# Interface edits in a minibinder for RNA polymerase subunit H

The target was DNA-directed RNA polymerase subunit H from Candidatus Micrarchaeota.

Target sequence: MLVPEMKVLSDAEKTKVLSKYRINEHQLPKMYSKDPAAVALKATAGNLIKVERNDGTGKYTTYRIVVE

Starting binder sequence: QELTKEQVEVRDLTYEMQDLVFQLIIRKNLSDLSEEELAEIKREKFNIILEYAEKIKEILDKEGYRKFLEENRDFFKSNDLGDFYNKLVAAQ

Modelled complex:
């Protein structure tokens, strides 16, 4: 079973990601606070989650902002 | 709580759609793109959303699809897709 690796970023790390990509948080992919993944990470609304997947064709990184 | 098969499928499609659109936003923001390349990115964003919305509409009932559109409204509007979102809602 391939489960993506997820990490809740600090506020400083979140700010750096937003600056790097020249975006605001509302442009990010979303994850609902009720999603089992968010619950397991103890993530709350406003937290940025870094998601890394390795599916055999390569390693992929994306980000999700937790929303209500 | 255990999600139903349909809930998992819709969630995964929604996440996939948003990831694909986000990669185009990053490319737009970090690259020196021509007007033609910017127009191509806009068309590609529309095509991605249409493809995924059609798949999701086939899974959900009418109320579920309306909820899906509402839950994605802020993402669409924040990424210059507000007019397209409004068209999807109107076609409901």

All structures were computed models of the complex, and the binding outcomes were predicted from them rather than measured.

## Helix 1 and positions around the interface

Trial 1 applied I26M+E36K to the starting binder, the first template. Binder I26, in helix 1, rested against target Y21, while E36 in helix 2 had no stable contact. The pair produced weaker predicted binding and was dropped. M26 still met Y21, but binder N29 lost its packing and a hydrogen bond with target R22, which may explain the decline.

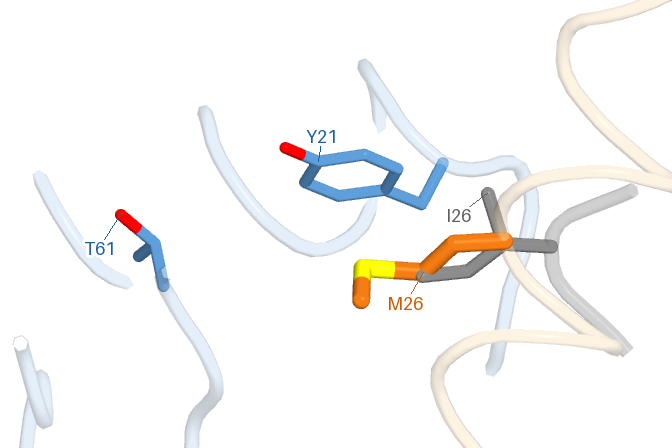
I26M beside target Y21 and T61, with the old side chain in gray, the new one in orange and target residues in blue. Throughout, dashed lines are the polar contacts of just the one model drawn; the text follows the consensus of the predictions, so the two can differ.

Trial 2 introduced K5P+D74E. Binder K5 lay outside the interface in helix 1, and D74 in helix 3 grazed target H26. In the model, the edits probably made no difference to binding, and the template stayed. The longer E74 leaned more fully on H26, apparently to little benefit.

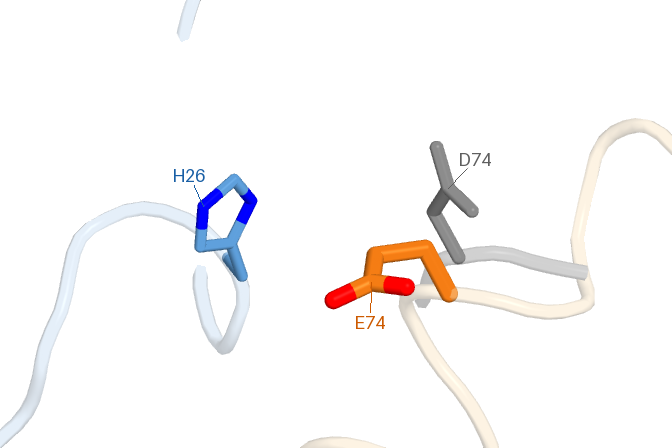
D74E beside target H26.

Trial 3, I59V+K77L, changed binder residues in helices 2 and 3 that made no lasting target contact. Predicted binding was down against the template, and neither edit was kept. The new residues did not engage the target either, so contacts left the decline unexplained.

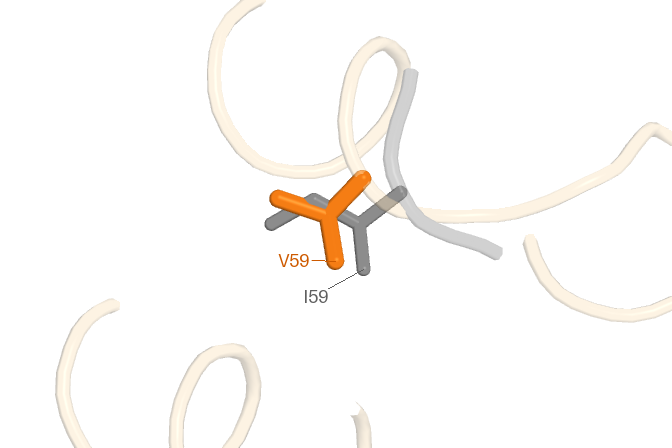
I59V, with no target residue near enough to be drawn.

## The center of the interface

Trial 4 made F22E+I25L in helix 1. Binder F22 sat against target I23, L28 and P29, while I25 brushed target I23 and Q27. Judged against the template, the pair conferred greatly diminished predicted binding and was discarded. The binder could not be placed reliably. Putting a charge into a nonpolar patch was a plausible cause, although F22E was not tried alone.

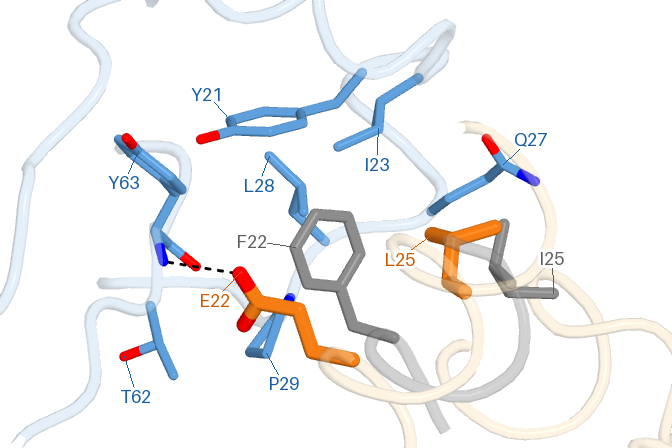
F22E+I25L among target I23, Q27, L28 and P29.

Trial 5 tested D19I+F75D. Binder D19 hydrogen-bonded to target T62 and formed a salt bridge with R64, while binder F75 covered target Q27, L28 and P29. According to the prediction, this variant bound far worse than the template, which was retained. I19 lay against target Y60 and T62, and D75 paired with target K30, but the binder shifted and its Y15 lost hydrogen bonds. The new salt bridge apparently could not offset the lost polar bonds and aromatic packing.

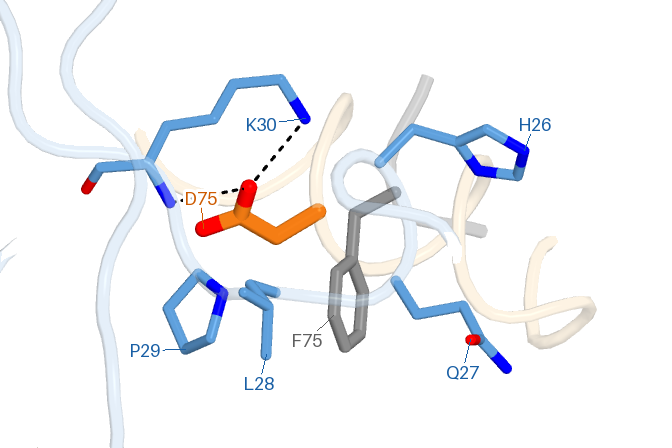
F75D facing target Q27, L28, P29 and K30.

Trial 6 introduced Y15Q+I26W. Binder Y15 contacted target M31 and R64 and hydrogen-bonded to D35 and R64, while binder I26 touched target Y21. The pair likely lost to the template by a wide margin in predicted binding and was not adopted. No dependable arrangement of the complex emerged. Either the loss of tyrosine packing or the bulk of tryptophan could have contributed.

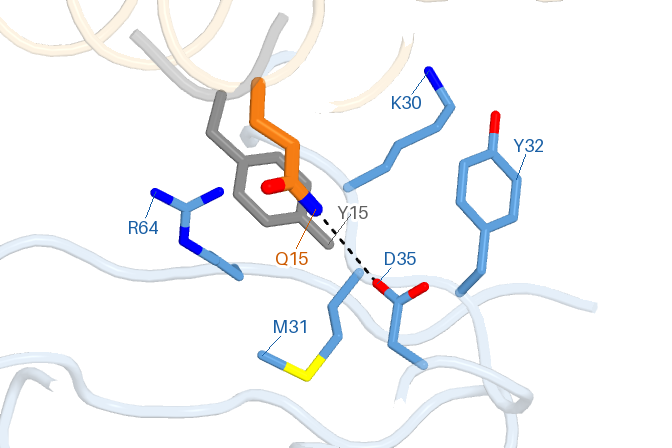
Y15Q near target M31, D35 and R64.

Trial 7, Y15L+S78A, replaced the same tyrosine along with binder S78, which adjoined target H26 and Q27. The pair produced tighter predicted binding and became the template. L15 kept contact with R64 without the former hydrogen bonds, and A78 retained both neighbors. Binder E16 now reached target T57, and binder D19 reached target R53 and Y60. A compact nonpolar residue at 15 may have let helix 1 settle differently, while alanine may have steadied helix 3.

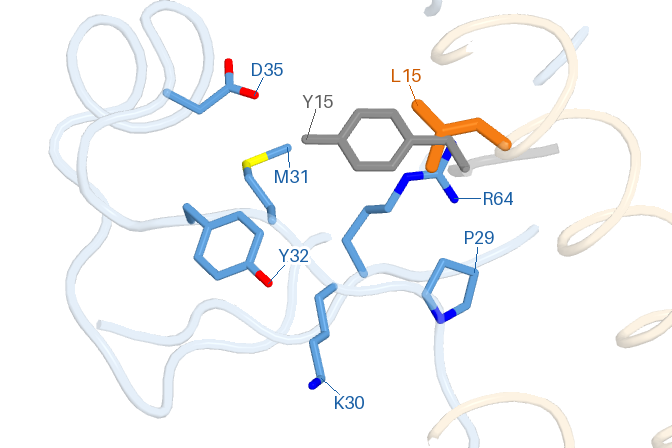
Y15L near target M31, D35 and R64.

Trial 8 combined I26M+D74E. In the new template, binder I26 touched target Y21, and D74 formed a salt bridge with target K30. In the model, the pair probably impaired binding severely, and it was dropped. M26 still touched only Y21, E74 exchanged the salt bridge for contact with target H26, and binder D19 lost its pairing with target R53. The lost charge pairs may have outweighed the contacts gained elsewhere.

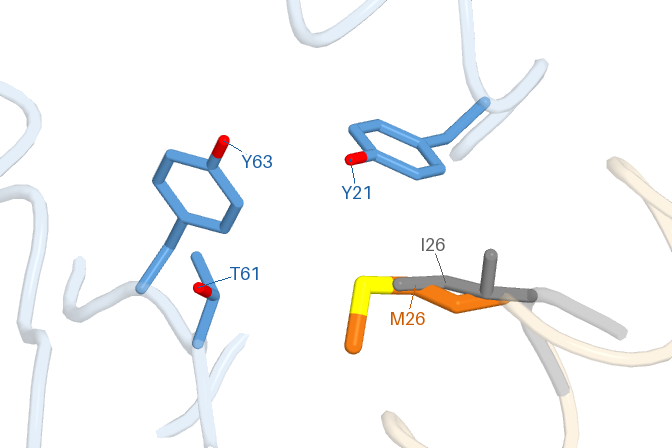
I26M near target Y21, T61 and Y63.

Trial 9 tested F22L+I26M. Binder F22 then contacted target I23, L28 and Y63, with I26 one helical turn away against target Y21. Predicted binding was up, and this variant became the template. L22 kept those partners and added target P29, while M26 spanned target Y21 and Y63. Since both earlier I26M variants had fared worse, the smaller leucine may have made room for methionine to fit. Neither edit was isolated, however.

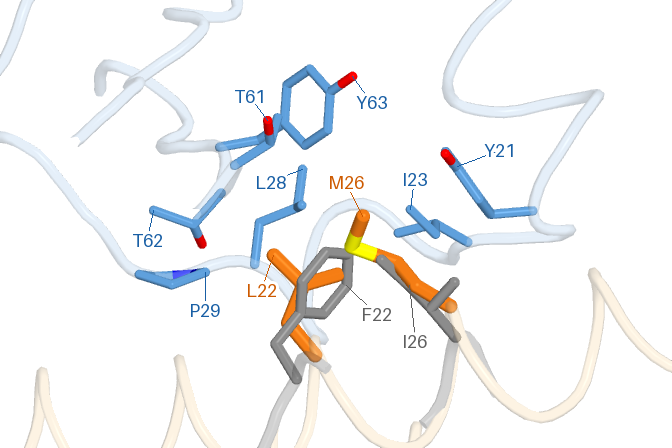
F22L+I26M among target Y21, I23, L28, P29 and Y63.

## Helix 3 and the target's H26 and Q27

Trial 10 made D61S+D74E. Binder D61 occupied a loop outside the interface, and D74 now rested on target H26. Judged against the template, the edits conferred no appreciable change in predicted binding and were not kept. E74 preserved the H26 contact, suggesting that either acid suited this site.

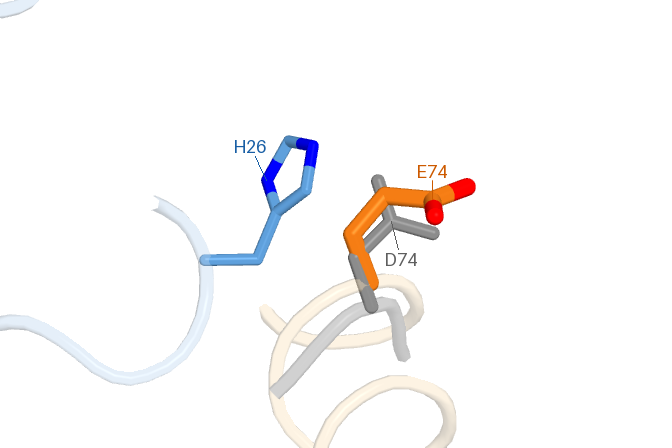
D74E next to target H26.

Trial 11 introduced L15F+F75M. Binder L15 only skimmed target P29, K30 and R64, whereas F75 lay against target Q27. According to the prediction, the variant bound worse than the template, which stood. F15 packed against target P29, M31 and R64, but M75 left Q27 and merely grazed H26. Binder D74 and A78 also lost contacts, so a loosened helix 3 may have outweighed any gain at 15.

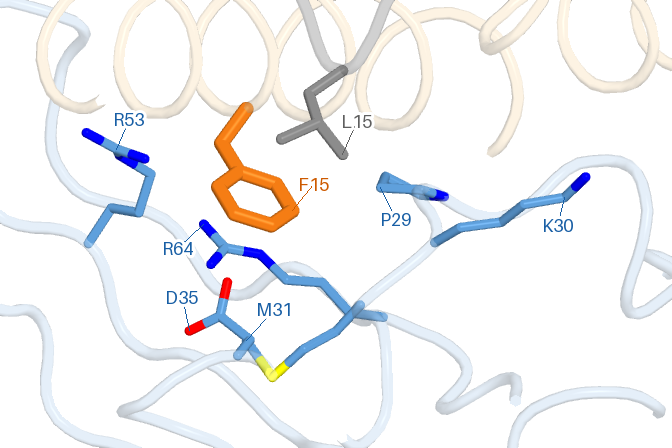
L15F near target P29, M31 and R64.

Trial 12 repeated K5P+D74E on the current template, where binder K5 had no stable partner and D74 touched target H26. The pair likely tied with the template on predicted binding and was not adopted. E74 held H26, and P5 remained outside the interface. Proline was perhaps tolerated because it sat near the start of its helix.

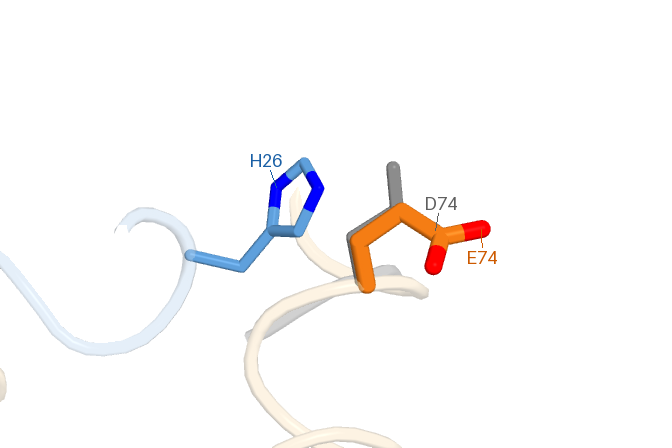
D74E with target H26 alongside.

Trial 13 tested L50E+D74E, pairing the same edit beside target H26 with one at binder L50, a helix 2 residue with no persistent target contact. This produced essentially unaltered predicted binding, and the template remained. E74 again met H26 and E50 found no partner, consistent with an undisturbed interface.

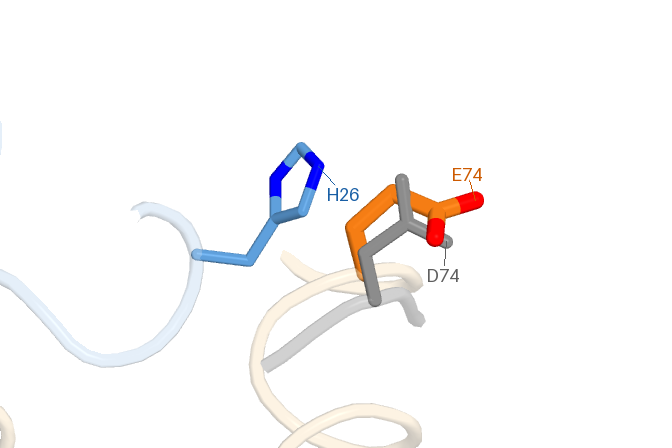
D74E and the neighboring target H26.

Trial 14 made D74Y+N79S. Binder D74 touched target H26, and N79 both packed against and hydrogen-bonded to target Q27. In the model, the edits probably impaired binding greatly, and both were discarded. Y74 still met H26, but S79 scarcely reached Q27. Serine may have been too short to keep the hydrogen bond, although losing the acid at 74 could also have mattered.

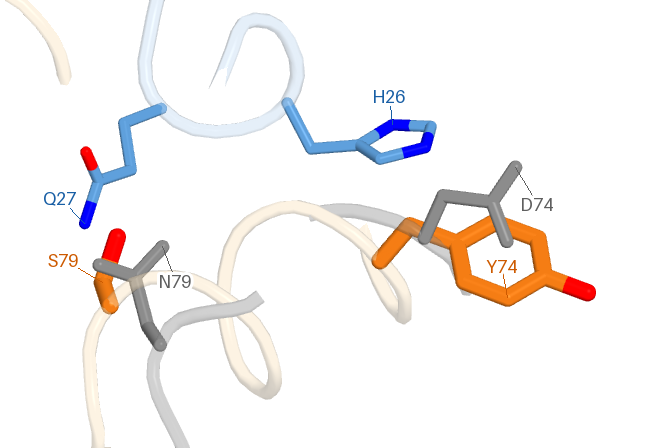
D74Y+N79S facing target H26 and Q27.

## Helices 1 and 3 along the target's surface

Trial 15 introduced N29D+L30D at the end of helix 1. Both binder residues touched target Y21, and N29 hydrogen-bonded to its backbone and to target R22. Predicted binding was flat against the template, which was kept. D29 retained only the Y21 packing, and D30 disengaged. Either the lost contacts mattered little, or attraction to nearby target K20 and R22 compensated.

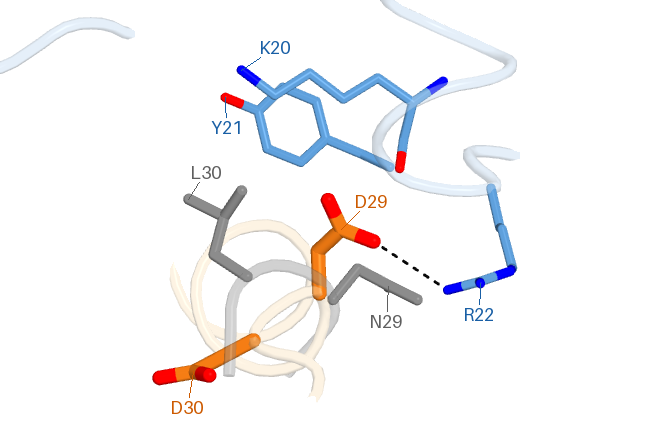
N29D+L30D near target K20, Y21 and R22.

Trial 16 tested D19T+M26F. Binder D19 hydrogen-bonded to target Y60 and T62, and M26 lay against target Y21 and Y63. Judged against the template, the pair conferred sharply diminished predicted binding and was dropped. T19 kept the packing but neither hydrogen bond. F26 added target I23, while binder L22 lost target I23, P29 and Y63. The rigid ring may have crowded out its neighbor, compounding the polar losses.

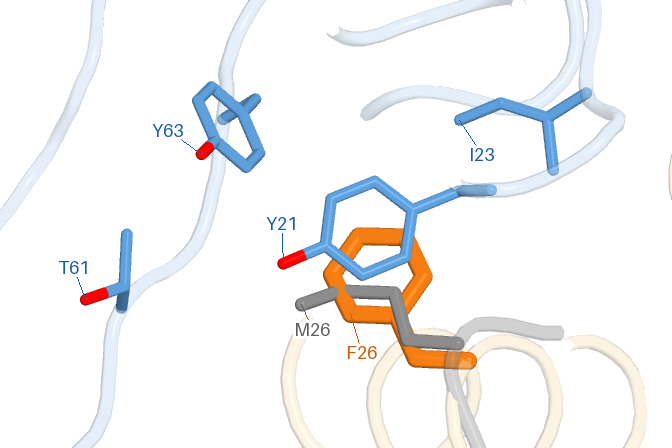
M26F among target Y21, I23, T61 and Y63.

Trial 17 made Q23I+N29D. Binder Q23 touched target Y60 and hydrogen-bonded to the T61 backbone, while binder N29 engaged target Y21 and R22. According to the prediction, the variant bound far worse than the template and was set aside. The isoleucine kept only the Y60 contact, D29 disengaged, and binder D19 lost its bond to Y60. Because N29D had been tolerated alongside L30D, losing the glutamine's hydrogen bond seemed the likelier cause, though this was not isolated.

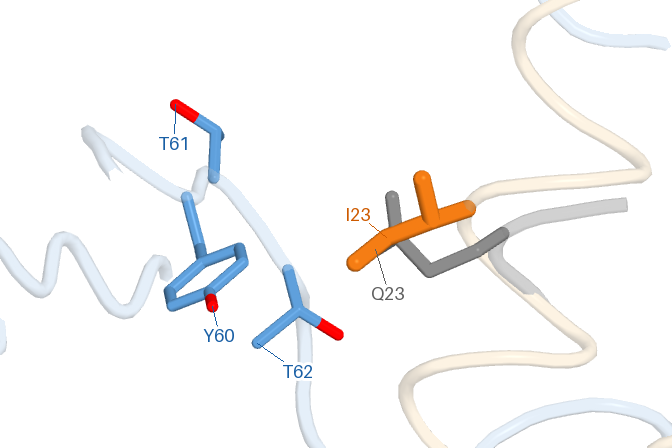
Q23I beside target Y60, T61 and T62.

Trial 18 introduced D74I+F75M, at binder residues touching target H26 and Q27, respectively. The pair likely lost heavily to the template on predicted binding and was not kept. I74 retained H26, but M75 again left Q27, and binder A78 lost target N24. The resemblance to trial 11 suggested that the phenyl ring helped seat helix 3, though removing the charge at 74 may have added to the cost.

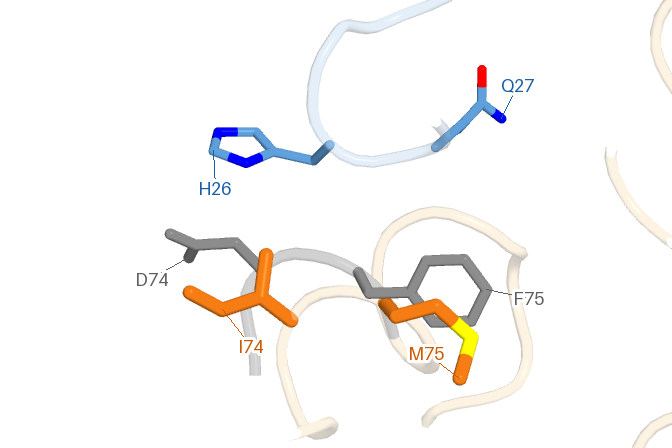
D74I+F75M facing target H26 and Q27.

Trial 19 tested N29Y+A78K. Binder N29 hydrogen-bonded to target Y21 and R22, and A78 nestled against target N24 and H26 with a backbone hydrogen bond to Q27. The edits produced much weaker predicted binding and were discarded. Y29 lay against Y21 and R22, and K78 against H26 and Q27, but those hydrogen bonds disappeared. Binder L22 also lost target I23 and P29, suggesting that added bulk at the edges disturbed the center.

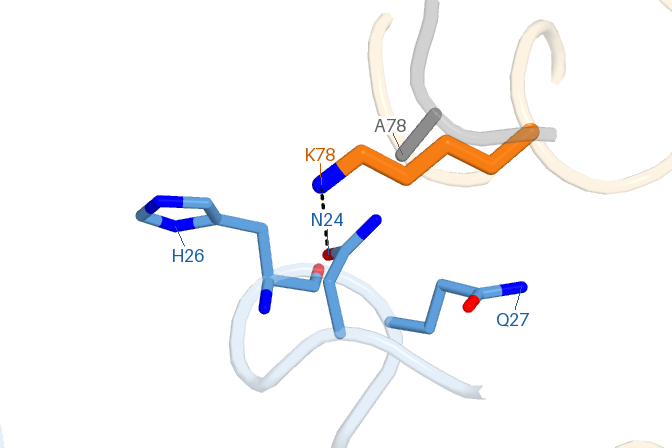
A78K near target N24, H26 and Q27.

## The interface as a whole

The best design came from trial 9 and carried Y15L+F22L+I26M+S78A. It was predicted to bind better than the starting design, with a confidently modeled interface.

Final binder sequence: QELTKEQVEVRDLTLEMQDLVLQLIMRKNLSDLSEEELAEIKREKFNIILEYAEKIKEILDKEGYRKFLEENRDFFKANDLGDFYNKLVAAQ

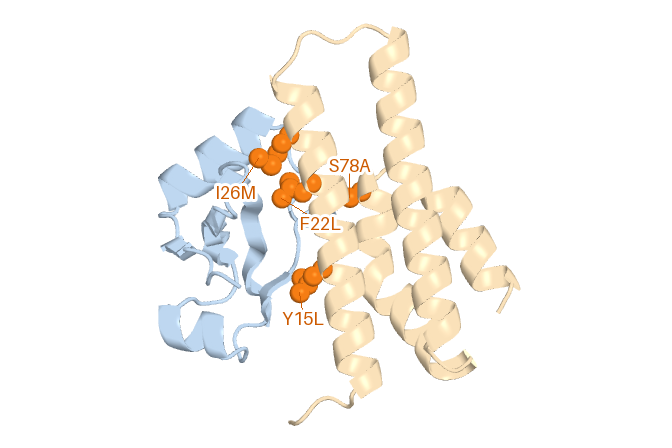
The final complex, with the target in pale blue, the binder in pale orange and side chains that differ from the start as orange spheres.

The predictions favored a nonpolar center of moderate size on helix 1, with binder L22 against target I23, L28, P29 and Y63, together with a flexible M26 against target Y21 and Y63. Beside it they favored hydrogen bonds, from binder D19 to target Y60 and T62 and from binder Q23 to the target T61 backbone. Binder Q18, never edited, bonded to the target K30 backbone, and leucine sufficed at binder position 15.

On helix 3, the favored binder residues were an acid at 74 beside target H26, phenylalanine at 75, a small residue such as alanine at 78, and asparagine at 79 to bond with target Q27.

Because edits came in pairs, these preferences remained inferences. The predictions argued against charge at binder position 22, large rings at 26, added bulk at 29 and 78 together, replacing F75, and giving up the hydrogen bonds at 19, 23 or 79.